# A minibinder against an AsnC family regulator

We start with a helical minibinder of 92 residues that lays its first helix across helices and strands of the target, a putative transcriptional regulator of the AsnC family. Every structure and binding effect here is a computational prediction, not a measurement.

The target sequence is: MGFELDDIDRGILHRLQDDARHTTAADIAGEVGVTANTVRNRIRRLEEAGVIAGYVPLIDYERTEKSMHMVVQCTVPIHERGEAAATALEIDGVVGVRELMTGDRNLRIDLVAADTDEITAIVSRLQRAGIDVGEEELLKAEYRQPFDHFGADTVEE

The starting design is: MNYTDLRIRVKIAQFFYLKLAEDPDADEKKKKAAKDGYEFARDLLEKARETDDEEVKKNIEKYLKKAEKYYKKGDLDALAAEQKRVSKILNR

Structure prediction before any mutation:
């Protein structure tokens, strides 16, 4: 069974998804009706349980020297996705991998590079590792928002 | 050069064209040159797919590498010139 979240946990997750870096425990505490200590203990519990898997910045790679961000759709045998993902992450320039529950295009890999020669070198290494590279797209932009169920339940429309 | 590498380079040409096409302040001559360059690159990819002639594939690779360079510099006159040069070689 999954980790059981209560309304306090959901409020915490909602606010952290909005801005984890600048939102204090006190800010959250005021919104969810508990003490700041309670919020800090709940965050620690969510981290220990793995509900919060980590904190990372969102990077706009176009503003960096590695200005090409490509997403490639790849195929590996379903039982090898985890091993393939680990192998892919060892390649310089691979910054993310997602396993998908399907037979084809079941591994989505994010690459960053300064130029096309670096991209083709990364793709060549993926191919030598047995990862079938099928489709590719350059990323234009990425947008995110908090999941409303984690804290939007108090508003009736 | 393998077909995957060529496909990636054509995708990059498309990316540069679309960025320019969506810019309301961009010079219409530049938009046209970039569009022509992308369409030429797409046509070359189809030609590379249809042939086993390694010299043809080598010229296509050479064009795509130069095209990327010219897109990055914004030197669309050089892009058009290279397009004409390669077209003569491949069409005779």

Along binder helix 1, Ile8, Ile12 and Phe15 meet a largely hydrophobic strip that includes target Met68, Met70, Val123 and Leu138. On its flanks, binder Arg7, Arg9, Lys11 and Lys19 pair with acidic target residues, while Glu68 reaches in from binder helix 3.

Each candidate is built on the running best and compared with it, beginning with this design.

## The charged flanks and the strip between them

Our first candidate combines p.Lys11Ser and p.Lys72Phe. Binder Lys11 forms a salt bridge with target Glu137, and Lys72 only grazes target Ala114 and Asp115. The change seems to do essentially nothing to predicted binding. Ser11 hydrogen bonds to target Glu136, perhaps offsetting the lost bridge, and Phe72 finds no lasting partner. We keep the starting design.

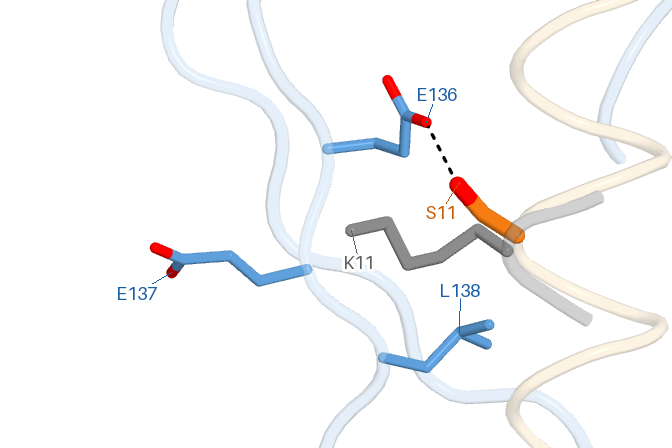
Here is p.Lys11Ser, old side chain gray and new one orange, with target Glu136, Glu137 and Leu138 in blue. The close-ups each come from a single predicted structure, whose polar contacts are dashed; the description keeps to bonds found in a majority of the models.

Now take p.Arg7Gln with p.Ile8Ala. Arg7 forms a salt bridge with target Glu136 and a hydrogen bond to the backbone of target Gly134. Ile8 nestles among target Met70, Ile119, Thr120, Val123 and Glu136. Grafting the pair onto the running best greatly loosens its predicted grip, and we drop it. No reliable binding arrangement emerges. Lost charge and lost hydrophobic bulk could each be responsible.

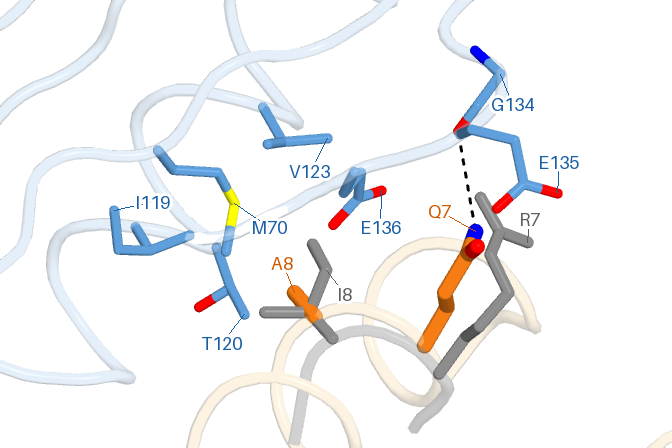
The substitutions p.Arg7Gln and p.Ile8Ala appear with target Met70, Ile119, Val123, Gly134 and Glu136.

What about p.Arg7Lys with p.Lys19Arg? Arg7 holds target Gly134 and Glu136, and Lys19 pairs with target Glu62. Swapping these in is expected to leave a weaker binder, so neither stays. The binder cannot be placed with confidence. Both charges are preserved, which suggests that side-chain shape or hydrogen bonding matters at one or both sites.

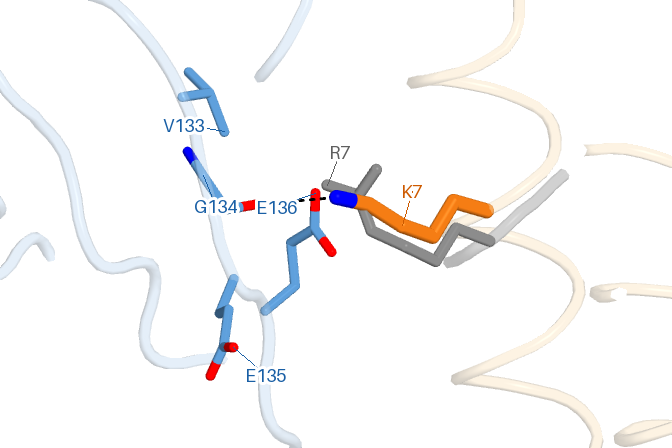
We see p.Arg7Lys beside target Val133 through Glu136.

## The rim and target Thr116

In the binder's opening loop, p.Asn2Glu replaces a residue that just brushes target Gln127. The modelled complex binds about as tightly as the running best. Glu2 makes no persistent contact, and there is probably little to lose here. Asn2 stays.

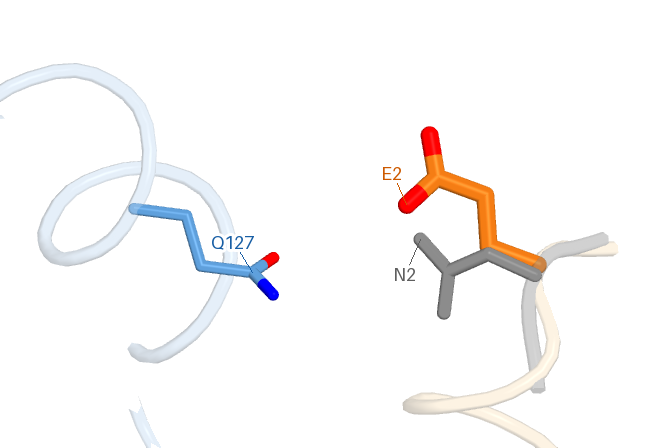
This view shows p.Asn2Glu and target Gln127.

On binder helix 3, p.Lys72Tyr replaces the lysine that skims target Ala114 and Asp115. When it is introduced, predicted binding holds steady. Tyr72 rests against target Asp115 and hydrogen bonds to target Thr116, including its backbone. These contacts bring no evident gain, perhaps because they merely replace interactions with water. We keep Lys72.

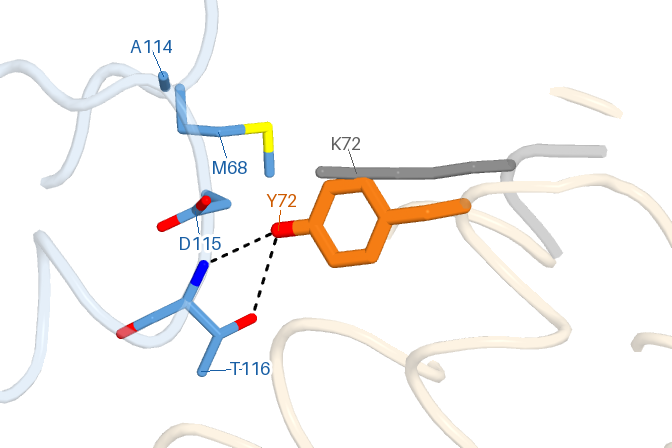
Here p.Lys72Tyr appears with target Ala114, Asp115 and Thr116.

Nearby, p.Glu68Lys reverses the charge of a binder residue that hydrogen bonds to target Thr116 and its backbone. The change seems to make little difference to computed binding. Lys68 lets go of the target, while binder Arg9 gains a hydrogen bond to target Thr120. The original bonds appear dispensable or replaceable, and the running best stands.

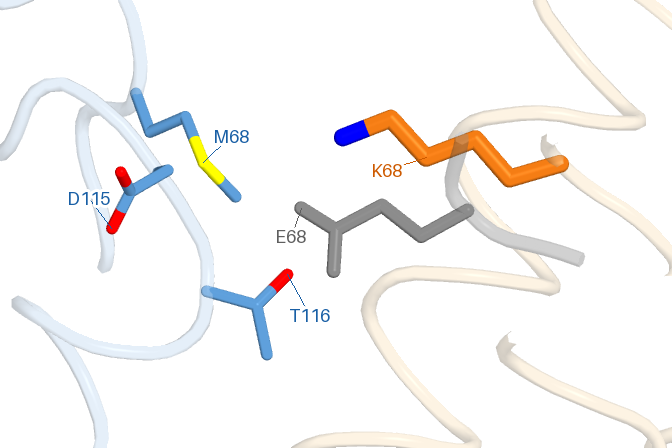
We see p.Glu68Lys with target Met68, Asp115 and Thr116.

## The inward face of helix 1

Next comes p.Arg7Tyr alone, at the arginine that engages target Gly134 and Glu136. Grafting it onto the running best sharply loosens the modelled grip, and we discard it. With no dependable arrangement to inspect, we can only infer that a neutral ring cannot replace a long, positive side chain that reaches both a carboxylate and the backbone.

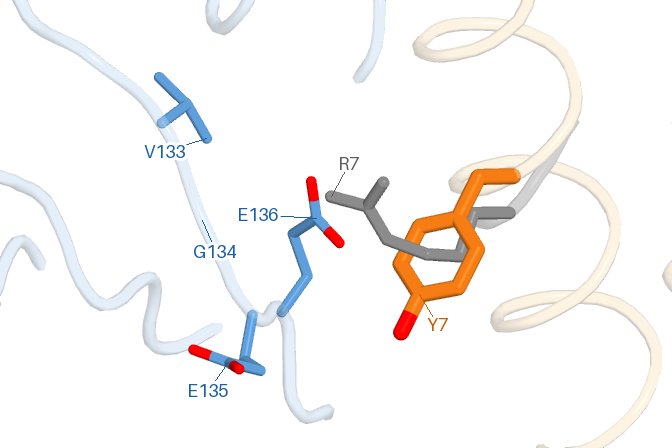
The substitution p.Arg7Tyr is drawn with target Val133 through Glu136.

With p.Ile12Glu, we change a residue lying against target Met68, Thr116 and Leu138. Swapping it in is predicted to leave a much weaker binder, so Ile12 stays. The binder's placement becomes uncertain. A likely cause is the cost of burying a negative charge against hydrophobic residues, on a surface already ringed with acids.

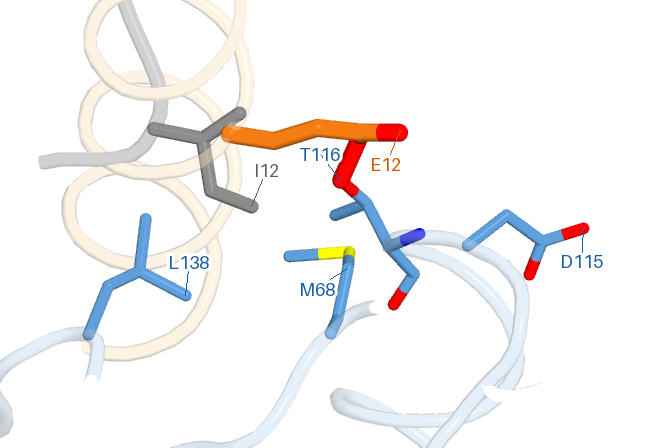
Here is p.Ile12Glu among target Met68, Asp115, Thr116 and Leu138.

A turn further along, p.Phe15Trp replaces a ring that leans on target Leu138. The complex is predicted to bind more tightly, and this candidate becomes the running best. Trp15 spans target Met68 and Leu138. Binder Phe16 also reaches target Met68, although Ile12 loses touch with target Leu138. The larger indole probably covers this hydrophobic patch more fully.

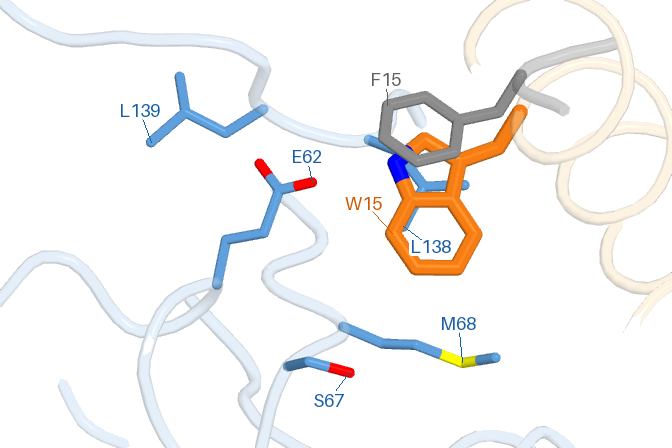
This view shows p.Phe15Trp with target Ser67, Met68 and Leu138.

Near the start of the helix, p.Asp5Leu replaces an acid resting against target Thr120. When it is introduced, predicted binding improves, and we carry it forward. Leu5 touches target Thr120 and Val123, binder Thr4 meets target Gln127 and Val133, and binder Asn2 hydrogen bonds to that same glutamine. Some contacts lapse, including binder Ile8 with target Ile119 and binder Phe16 with target Met68. Leucine plausibly extends the hydrophobic face while removing a charge poorly suited to it.

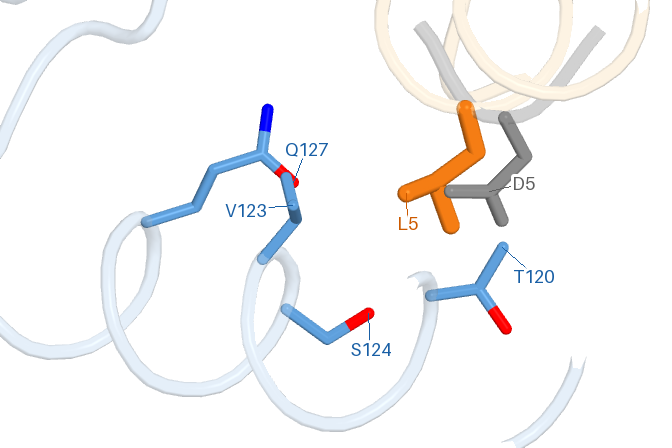
We see p.Asp5Leu facing target Thr120, Val123, Ser124 and Gln127.

Consider p.Ile12Ala with p.Ala21Lys. In the running best, Ile12 contacts target Met68, Thr116, Ile119 and Leu138, while Ala21 has no regular target partner. The change seems to help predicted binding, and both substitutions are kept. Ala12 still touches target Met68 and Thr116, and Lys21 stays off the interface. Binder Ile8 gains contact with target Ile119 and Thr120, Leu5 shifts from target Thr120 to Ser124, and Lys11 loses its bridge to target Glu137. A smaller residue 12 may let the helix settle better, but neither substitution is tested alone.

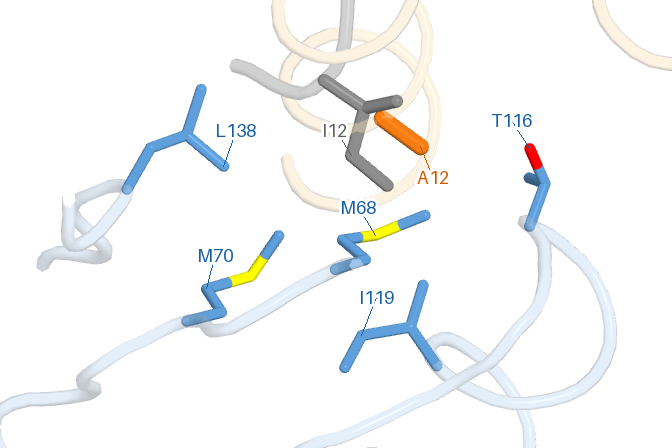
Here p.Ile12Ala appears with target Met68, Thr116, Ile119 and Leu138.

## The edges of helix 1

This candidate pairs p.Leu5Phe with p.Arg9Pro. Leu5 sits against target Val123 and Ser124, while Arg9 lies along target Thr116 and Thr120 and pairs with target Asp117. Grafting them on greatly weakens the predicted grip, so we keep neither. Phe5 adds target Thr120 and Gln127, but Pro9 retains only target Thr116, and binder Asn2 and Thr4 lose their hold on target Gln127. Proline removes a salt bridge and may distort the helix, while the ring may crowd its neighbours.

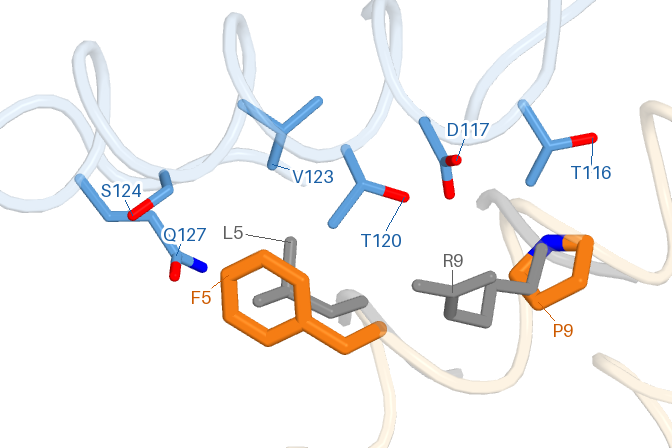
The substitutions p.Leu5Phe and p.Arg9Pro appear with target Thr116, Asp117, Thr120, Val123 and Gln127.

Now try p.Lys11Leu with p.Gln14Lys. Lys11 lies against target Met70, Glu136 and Leu138, and Gln14 also touches that leucine. The swap is expected to leave a weaker binder, and we set it aside. Both new residues keep those contacts, Leu11 adds target Glu137, and binder Trp15 gains a hydrogen bond to the backbone of target Ser67. The contacts do not explain the decline, though removing a positive charge beside the target's acidic strand might.

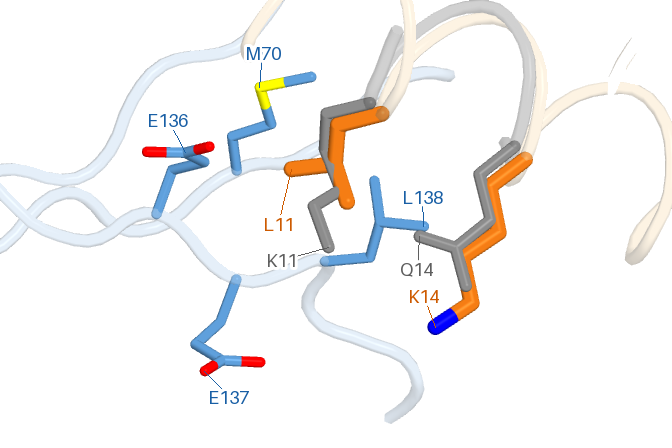
We see p.Lys11Leu and p.Gln14Lys with target Met70, Glu136, Glu137 and Leu138.

Next are p.Arg7Gln and p.Glu22Leu. Arg7 still holds target Gly134 and Glu136, and Glu22 forms a salt bridge with target Lys140. The computed complex binds far less tightly than the running best, which stays in place. No trustworthy arrangement results. Both substitutions remove a charge partner, and the earlier candidates make position 7 the likelier cause without isolating it.

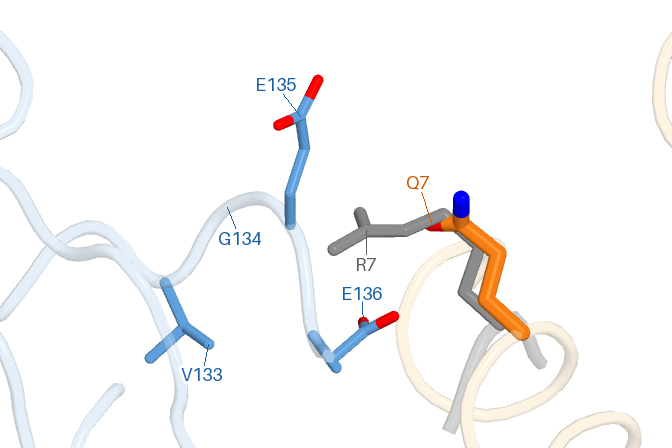
This view shows p.Arg7Gln beside target Val133 through Glu136.

## The helices behind the interface

In binder helix 4, p.Leu76Pro changes a residue with no sustained target contact. When it is introduced, modelled binding stays about level. Pro76 is likewise clear of the target. Proline often disrupts helices, but this site appears to tolerate it. We keep Leu76.

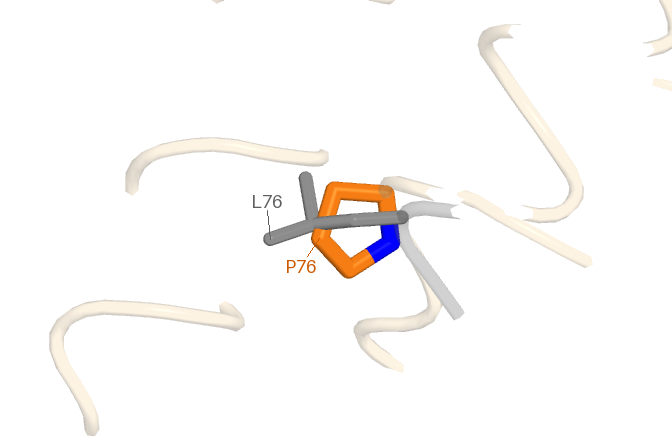
Here is p.Leu76Pro, with no target residue near enough to draw.

Then come p.Leu64Val and p.Ile89Leu, in binder helices 3 and 4, where neither original residue engages the target. The change seems to help in the prediction, and both join the running best. The new residues do not engage the target either, but the hydrogen bond to target Thr116 passes from binder Glu68 to Lys72. That hardly explains the gain, which may reflect repacking within the binder by either or both substitutions.

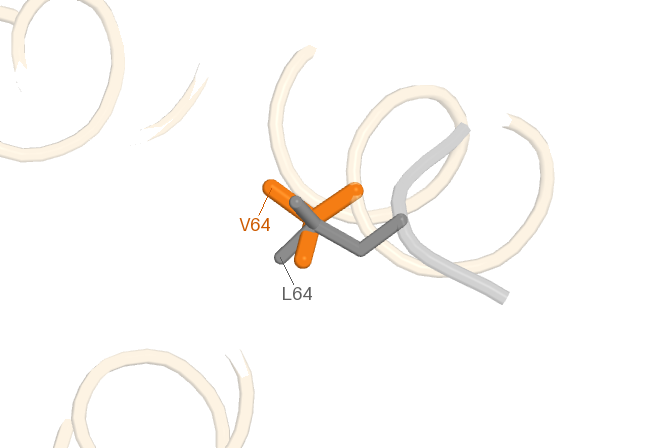
The substitution p.Leu64Val appears without any nearby target residue.

## Where helix 1 meets the target's strand and helix

Take p.Arg7Leu with p.Ala12Ser. Arg7 bonds to target Gly134 and Glu136, and Ala12 touches target Met68 and Thr116. Grafting these onto the running best loosens its predicted grip severely, so neither is kept. Leu7 still rests on target Glu136, without the salt bridge or the backbone bond. Ser12 hydrogen bonds to target Thr116 but leaves target Met68, and binder Lys11 regains its bridge to target Glu137. The new bonds apparently cannot offset losing arginine, though a polar residue 12 may also cost something.

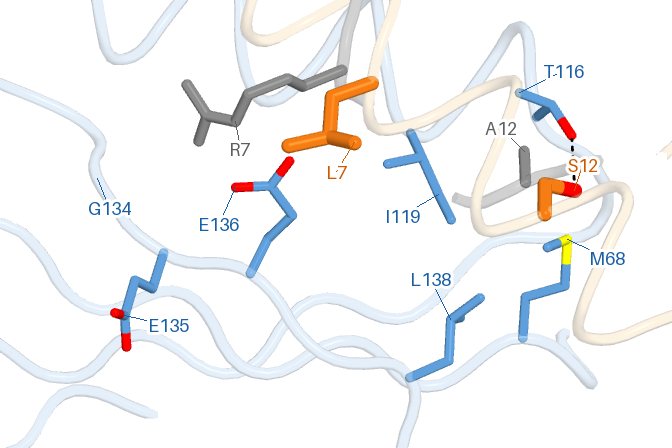
We see p.Arg7Leu and p.Ala12Ser with target Met68, Thr116, Gly134 and Glu136.

Now p.Leu5Phe comes alone, replacing the leucine against target Val123 and Ser124. Swapping it in is predicted to leave a far weaker binder, and Leu5 stays. Phe5 spreads onto target Thr120 and Gln127, while binder Asn2 and Thr4 lose that glutamine and binder Ile8 loses that threonine. The ring probably displaces its neighbours, so the earlier decline with proline need not come from proline alone.

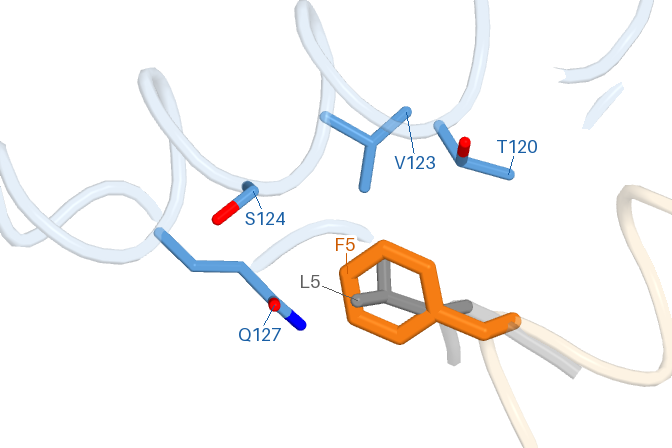
Here p.Leu5Phe faces target Thr120, Val123, Ser124 and Gln127.

## The whole interface

The overall best carries p.Asp5Leu, p.Ile12Ala, p.Phe15Trp, p.Ala21Lys, p.Leu64Val and p.Ile89Leu. It is predicted to bind far better than the starting design, with a confidently modelled interface.

Its sequence is: MNYTLLRIRVKAAQWFYLKLKEDPDADEKKKKAAKDGYEFARDLLEKARETDDEEVKKNIEKYVKKAEKYYKKGDLDALAAEQKRVSKLLNR

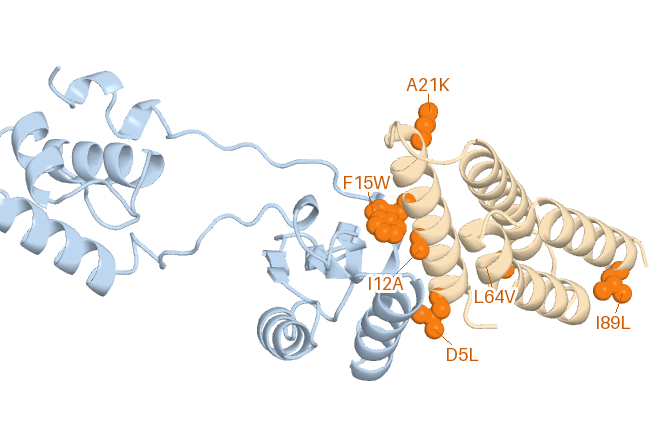
The final complex shows the target in pale blue, the binder in pale orange and the substituted side chains as orange spheres.

So what does this target want? The predictions favor a helix with a well-fitted hydrophobic face and positive flanks. That face offers Leu5 to target Val123 and Ser124, Ile8 to the patch around target Met70 and Ile119, and Trp15 to target Met68 and Leu138. Binder position 12 suits a nonpolar residue, with alanine favored as part of a paired substitution. Size depends on the site, since a larger side chain improves predicted binding at 15, while phenylalanine appears too bulky at 5.

On the flanks, the predictions favor Arg7 facing target Gly134 and Glu136. Every candidate replacing it fares worse, although only tyrosine is tested alone. Binder Arg9 pairs with target Asp117 and Lys11 lies beside the acidic strand, though their individual worth is less certain. The substitutions tried at binder positions 2, 68, 72 and 76 matter little, yet changes behind the interface can help.

The predictions argue against an acid at binder position 5 or 12, phenylalanine at 5, losing Arg7 and, more tentatively, proline within the binding helix. They also argue against judging a side chain by its own new contacts without checking what its neighbours lose.